# Mutating an antibody against ribosomal protein bS20

The target is the bacterial small ribosomal subunit protein bS20: MANHKSAVKRVRQSEERRQRNRARKSRMKTAIKALEEAIDARDRELAAEKLNETISIIAKTASKGVIHRNTASRKISRLTRRVNALKAAESA

The starting antibody Fv, with heavy and light chains each numbered sequentially: VH: EVQLQQSGAELVKPGASVKLSCTASGFTISGYLMHWVKQRPEQGLEWIGRILASLGHTKYDPKFQGKATITADTSSNSAYLQLSSLTSEDTAVYYCSRSDGTIPAAYWGQGTLVTVSA VL: DIQMTQSPSSLSASLGGKVTITCKASQDIKKYLAWYQHKPGKGPRLLIHYASNLLPGIPSRFSGSGSGRDYSFSISNLEPEDIATYYCLQHQTGSTFGGGTKLEIK

All structures and binding outcomes here are predictions, with no laboratory measurements behind them.

## Round 1

Q: What do heavy S99N and light Q92K do to the starting design? Heavy Ser99 has no lasting target contact, while light Gln92 hydrogen-bonds to target Arg44 through backbone and side chain.

A: Predicted affinity rises, and this pair becomes the reference. Asn99 stays out of contact and Lys92 keeps only the backbone bond, so the contacts don't explain the gain.

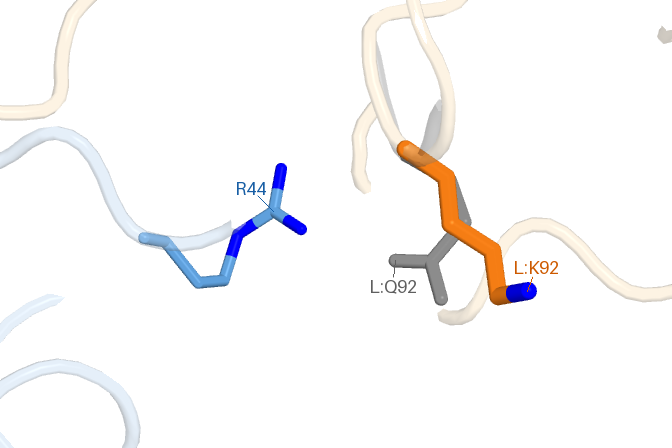
Light Q92K beside target Arg44, with the old side chain gray, the new one orange and target residues blue. In every panel, a dashed line is a polar contact in that particular model; a bond that most other predictions lack is treated as absent in the text.

## Round 2

Q: Heavy Leu33 rests against target Asp43, and light Lys92 makes that backbone bond. How do heavy L33Y and light K92E fare?

A: Predicted affinity falls sharply, so the reference stays. No reliable pose emerges. Tyrosine may crowd Asp43, or glutamate may be repelled by this acidic region.

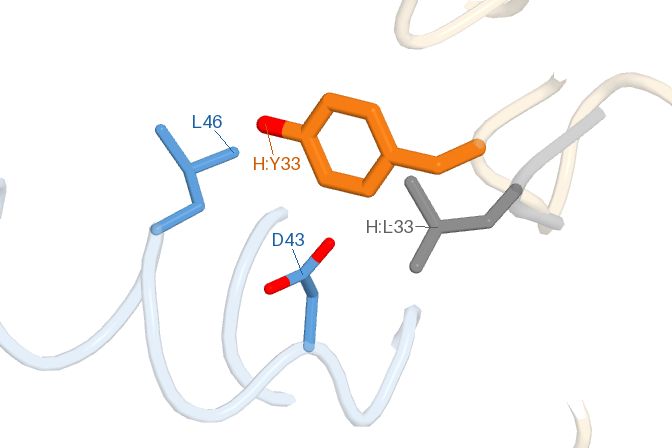
Heavy L33Y with target Asp43 and Leu46.

## Round 3

Q: What about heavy G31V, heavy L52I and light T93Y? Gly31 grazes target Ala41, Leu52 lies against Ala38 and Ala41, and Thr93 brushes Glu45.

A: The variant is far inferior by the score and is dropped. Its placement is uncertain, leaving the cause open, though added bulk or branching could spoil a close fit.

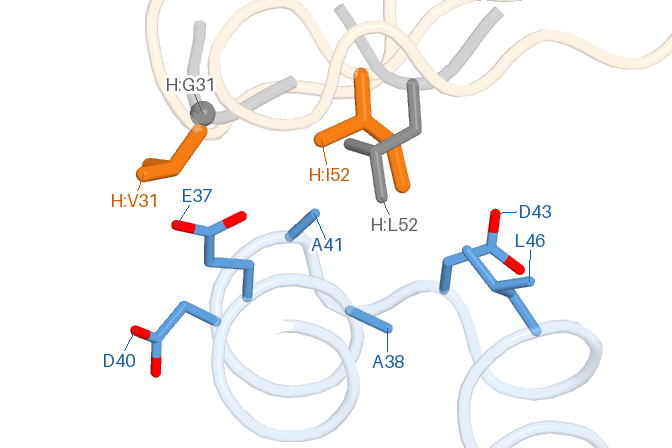
Heavy L52I and G31V near target Ala38 and Ala41.

## Round 4

Q: Light Tyr32 sits against target Arg44 and Glu90, and light His91 bonds to Arg44 through its backbone. What follows from light Y32K and H91W?

A: Predicted affinity falls steeply, and neither is kept. The complex cannot be modelled with confidence. Arg44 may need the tyrosine ring, or tryptophan may not fit.

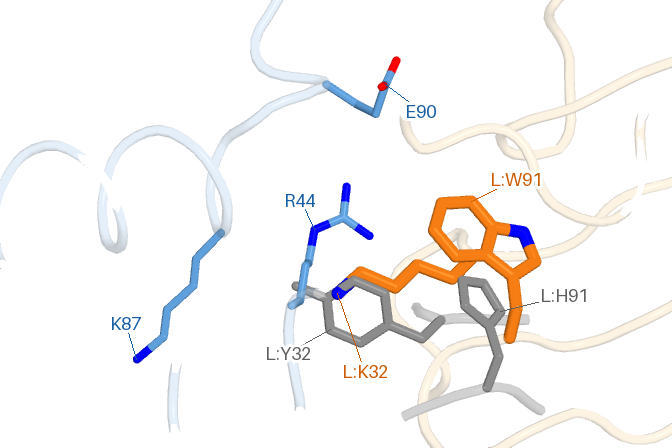
Light Y32K and H91W with target Arg44, Lys87 and Glu90.

## Round 5

Q: Heavy Tyr32 and Gly56 make no regular contact, and light Asn53 skims target Glu90. What happens with heavy Y32I, heavy G56A and light N53R?

A: Predicted affinity holds about level, and the reference stands. Ile32 and Ala56 remain off the target. Arg53 hydrogen-bonds to the backbone of Glu90, Ser91 and Ala92 and leans on Ala92, but heavy Leu52 loses Ala38, possibly offsetting that.

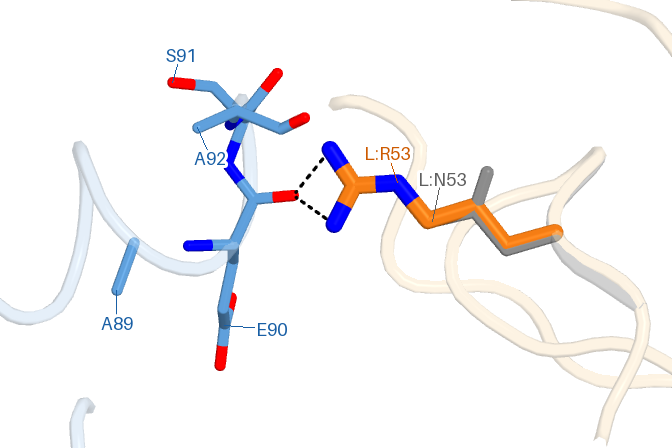
Light N53R beside target Ala89, Glu90, Ser91 and Ala92.

## Round 6

Q: How do heavy L55V, heavy G101S and light T93I compare? Leu55 covers target Ala34 and Glu37, Gly101 grazes Ala41 and Arg42, and Thr93 brushes Glu45.

A: They are inferior by the score and are discarded. Ser101 and Ile93 remain marginal, while Val55 keeps Ala34 but loses Glu37. Valine's shorter reach is a plausible cause.

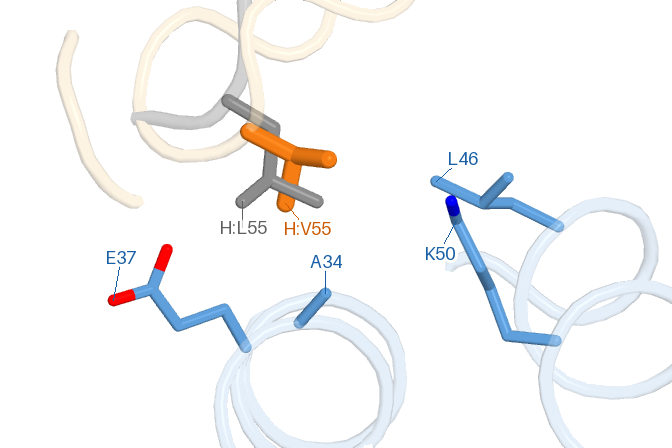
Heavy L55V with target Ala34, Glu37, Leu46 and Lys50.

## Round 7

Q: What if the mutations are heavy L55E, heavy G101F and light K92E? Again, Leu55 meets target Ala34 and Glu37, Gly101 skims Ala41 and Arg42, and Lys92's backbone holds Arg44.

A: A large fall in predicted affinity rules them out. Glu55 forms a salt bridge with Lys50, Phe101 meets Arg42 and Glu92 retains the backbone bond. However, leucine's packing disappears, as does heavy Ser54's bond to Glu37. Extra negative charge probably suits this acidic surface poorly.

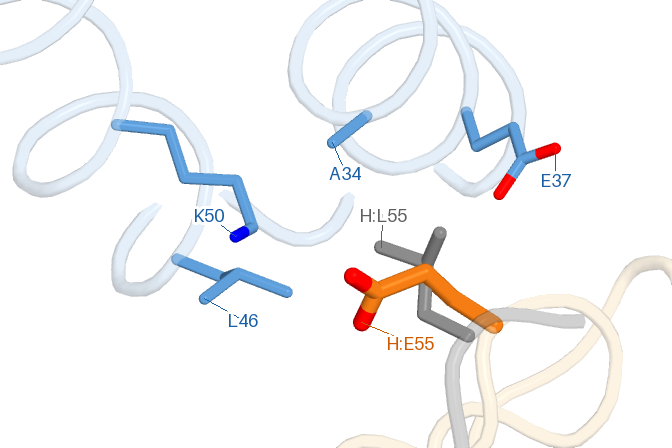
Heavy L55E among target Ala34, Glu37, Leu46 and Lys50.

## Round 8

Q: Heavy Ala105 has no persistent contact, and light Asn53 only just reaches target Glu90. What comes of heavy A105L with light N53R?

A: The score is essentially unchanged, as is the reference. Leu105 gains no contact, and Arg53 bonds to the backbone of Glu90 and Ala92. Such exposed bonds may do little more than replace bonds to water.

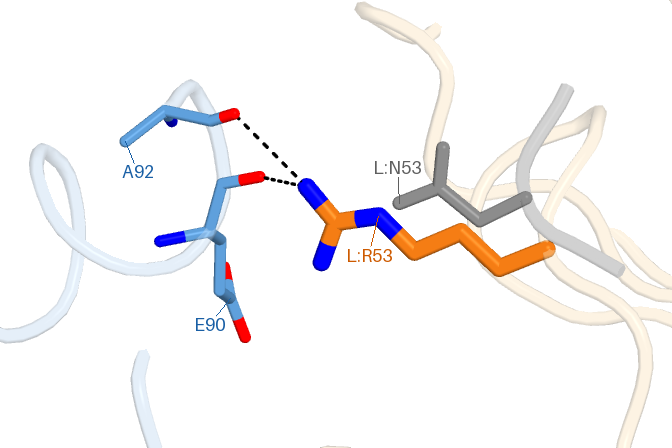
Light N53R with target Glu90 and Ala92.

## Round 9

Q: Heavy Arg50 forms a salt bridge with target Asp43, while light Asn53 grazes Glu90. What is the effect of heavy R50L and light N53F?

A: The pair is far inferior by the score and goes no further. No dependable pose is found. Leucine cannot balance Asp43's charge, a likely cause, although Phe53 may contribute.

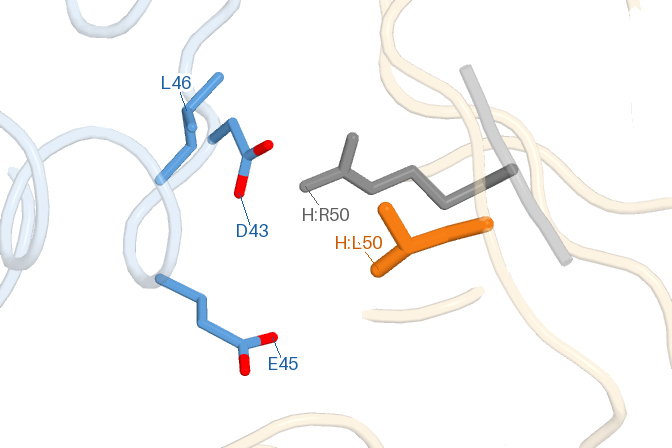
Heavy R50L near target Asp43, Glu45 and Leu46.

## Round 10

Q: What do heavy G56R and T102F bring? Gly56 lies off the target, and Thr102 rests on target Arg42 and Glu90.

A: Predicted affinity barely moves, so the reference remains. Arg56 finds no partner. Phe102 extends the packing to Leu86 and Ala89, but heavy Leu52 loses Ala38 and light Tyr50 loses Glu90, so the changes may cancel.

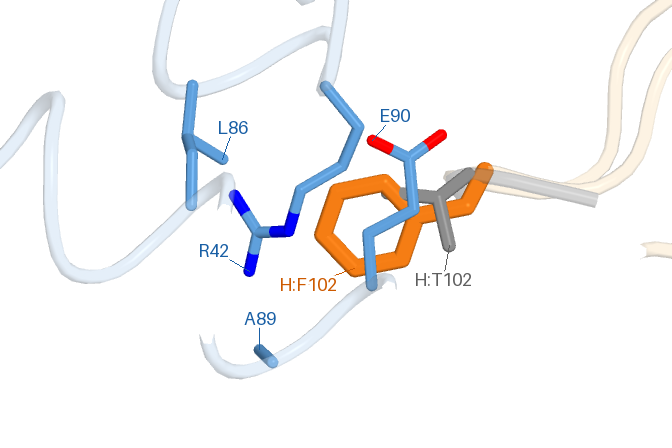
Heavy T102F with target Arg42, Leu86, Ala89 and Glu90.

## Round 11

Q: Heavy Leu33 touches target Asp43, heavy Ser54 hydrogen-bonds to Glu37, and light Tyr32 lies against Arg44 and Glu90. How do heavy L33G, heavy S54I and light Y32L perform?

A: Predicted affinity falls a long way, and all are left behind. The binding position is unresolved. Removing a side chain, a hydroxyl and an aromatic ring together may strip away too much support.

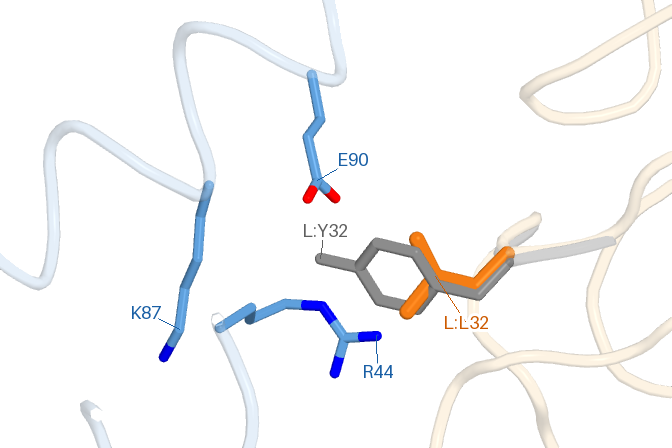
Light Y32L, overlaid on the earlier design's pose, with target Arg44, Lys87 and Glu90.

## Round 12

Q: With heavy Leu33 against target Asp43 and light Thr93 brushing Glu45, what do heavy L33K and light T93I do?

A: Predicted affinity falls, and the reference holds. Lys33 keeps the packing and adds a salt bridge to Asp43, while Ile93 stays peripheral. Burying another charge near heavy Arg50 may cost more than it returns, but Ile93 could also be responsible.

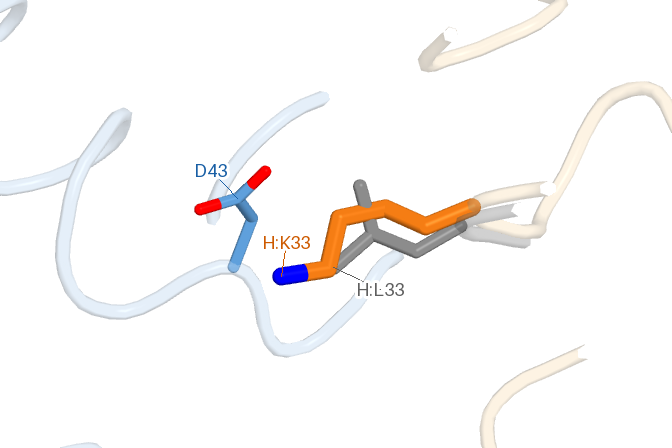
Heavy L33K beside target Asp43.

## Round 13

Q: Heavy Leu52 contacts target Ala38 and Ala41, and light Gly94's backbone bonds to Glu45. What results from heavy L52F and light G94L?

A: By the score this is far inferior, and it is set aside. Leu94 keeps the bond, and Phe52 touches Glu37, Ala41 and Leu46. Heavy Leu55 loses Glu37, and heavy Lys59 leaves Glu45 for a salt bridge with Glu49. The larger side chains seem to displace their neighbours.

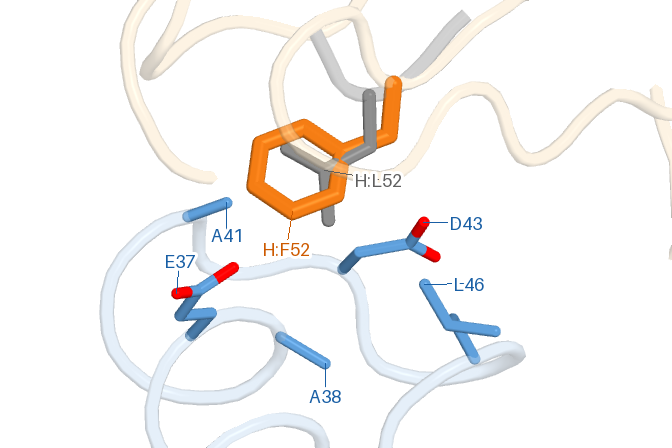
Heavy L52F among target Glu37, Ala38, Ala41, Asp43 and Leu46.

## Round 14

Q: What about heavy L52H, heavy S54R and light Y50D? Leu52 meets target Ala38 and Ala41, Ser54 bonds to Glu37, and Tyr50 lies on Glu90 and Ser91.

A: Predicted affinity falls heavily, and the reference is retained. The pose shifts: His52 meets Ala41 and Asp43, Arg54 merely grazes Glu37, Asp40 and Ala41, and Asp50 loses contact. Heavy Leu55 also leaves Ala34, and heavy Thr102 leaves Arg42. These polar replacements apparently disrupt the fit.

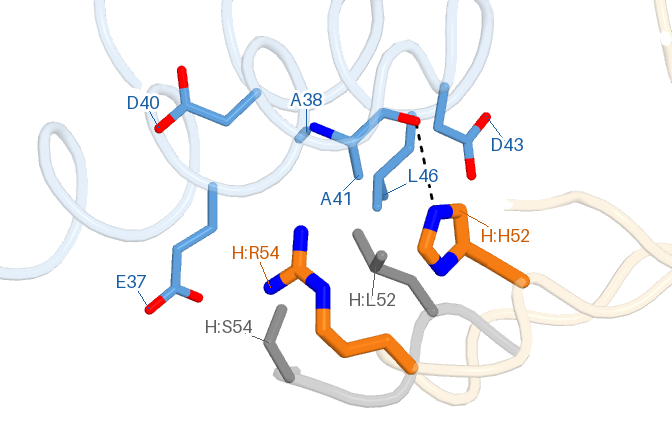
Heavy L52H and S54R near target Glu37, Ala38, Asp40, Ala41 and Asp43.

## Round 15

Q: Heavy Ser54 bonds to target Glu37, light Tyr32 flanks Arg44 and Glu90, and light Lys92's backbone holds Arg44. How do heavy S54N, light Y32M and light K92Y fare?

A: The trio is inferior by the score and is not adopted. Each keeps its predecessor's contacts, Tyr92 adds packing on Arg44, and light Asn53 bonds to Ala92's backbone. Yet light His91 loses its Arg44 bond and heavy Lys59 its Glu45 packing, which may explain the decline.

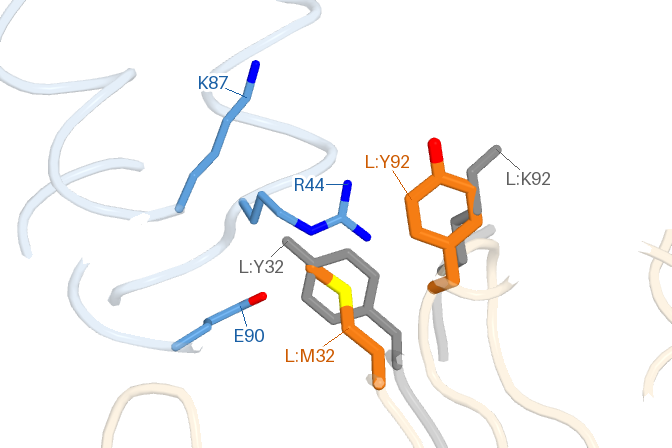
Light Y32M and K92Y with target Arg44, Lys87 and Glu90.

## Round 16

Q: Heavy Leu55 covers target Ala34 and Glu37, and light Gly94 makes a backbone bond to Glu45. What happens with heavy L55Y and light G94D?

A: Predicted affinity falls markedly, leaving the reference in place. Tyr55 keeps Ala34, reaches Leu46 and bonds to Lys50, but abandons Glu37. Heavy Leu52, Ser54 and Lys59 lose contacts with Ala38, Glu37 and Glu45, respectively. Asp94 keeps the backbone bond but sits close to Glu45, probably repelling it.

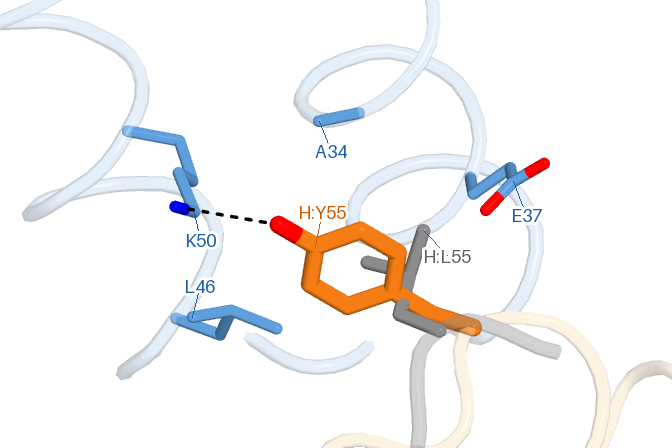
Heavy L55Y with target Ala34, Glu37, Leu46 and Lys50.

## Round 17

Q: What do heavy T102F, heavy I103L and light N53R do together? Thr102 rests on target Arg42 and Glu90, Ile103 has no stable contact, and Asn53 skims Glu90.

A: The combination is superior by the score and becomes the reference. Phe102 spans Arg42, Leu86, Ala89 and Glu90, Arg53 bonds to the backbone of Glu90, Ser91 and Ala92, and Leu103 stays out of contact. Light His91 gains a side-chain bond to Arg44, though heavy Leu52 loses Ala38 and light Tyr50 loses Glu90. T102F and N53R each appeared in rounds without a gain, so they may cooperate or depend on Leu103.

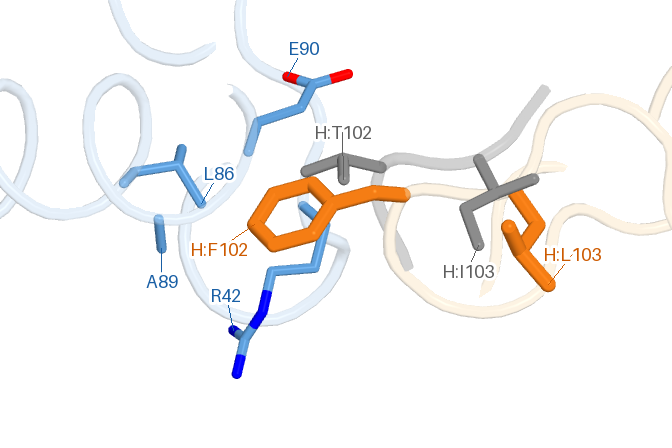
Heavy T102F and I103L with target Arg42, Leu86, Ala89 and Glu90.

## What bS20 wants from a binder

The best design carries heavy S99N, T102F and I103L with light N53R and Q92K. Its interface is confidently modelled, and its predicted affinity is far above the start's.

Its sequence: VH: EVQLQQSGAELVKPGASVKLSCTASGFTISGYLMHWVKQRPEQGLEWIGRILASLGHTKYDPKFQGKATITADTSSNSAYLQLSSLTSEDTAVYYCSRNDGFLPAAYWGQGTLVTVSA VL: DIQMTQSPSSLSASLGGKVTITCKASQDIKKYLAWYQHKPGKGPRLLIHYASRLLPGIPSRFSGSGSGRDYSFSISNLEPEDIATYYCLQHKTGSTFGGGTKLEIK

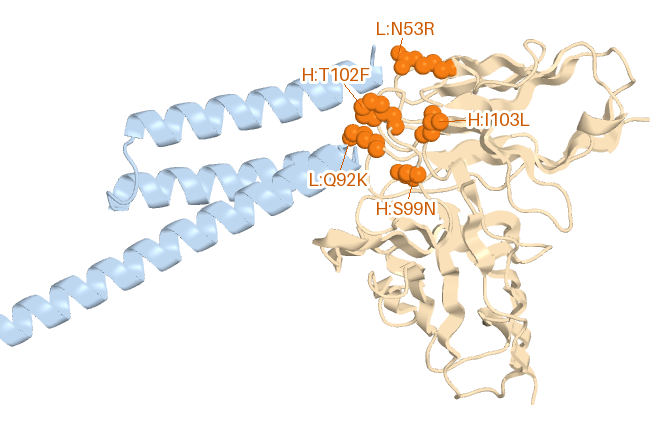
The final complex, with the target pale blue, the binder pale orange and side chains that differ from the start as orange spheres.

The predictions favor a firm hold on the target's Asp43, Arg44 and Glu45. Heavy Arg50 and Lys59 supply positive partners for the acids, with heavy Leu33 against Asp43. Light Tyr32 and His91 hold Arg44, while the backbones of light Lys92 and Gly94 bond to Arg44 and Glu45.

Along the Ala34 to Ala41 helix, they favor leucines at heavy 52 and 55 and a small hydrogen-bond donor at heavy 54. At the target's C-terminal end, they favor aromatic heavy Phe102 together with the long, positive light Arg53, alongside light Tyr50.

Mutations always came in groups, so individual blame is uncertain. Still, the predictions argue against acids at light 92 or 94, extra bulk at heavy 33, 52 or 55, and giving up heavy Arg50 or light Tyr32. A new salt bridge alone is no assurance of higher predicted affinity.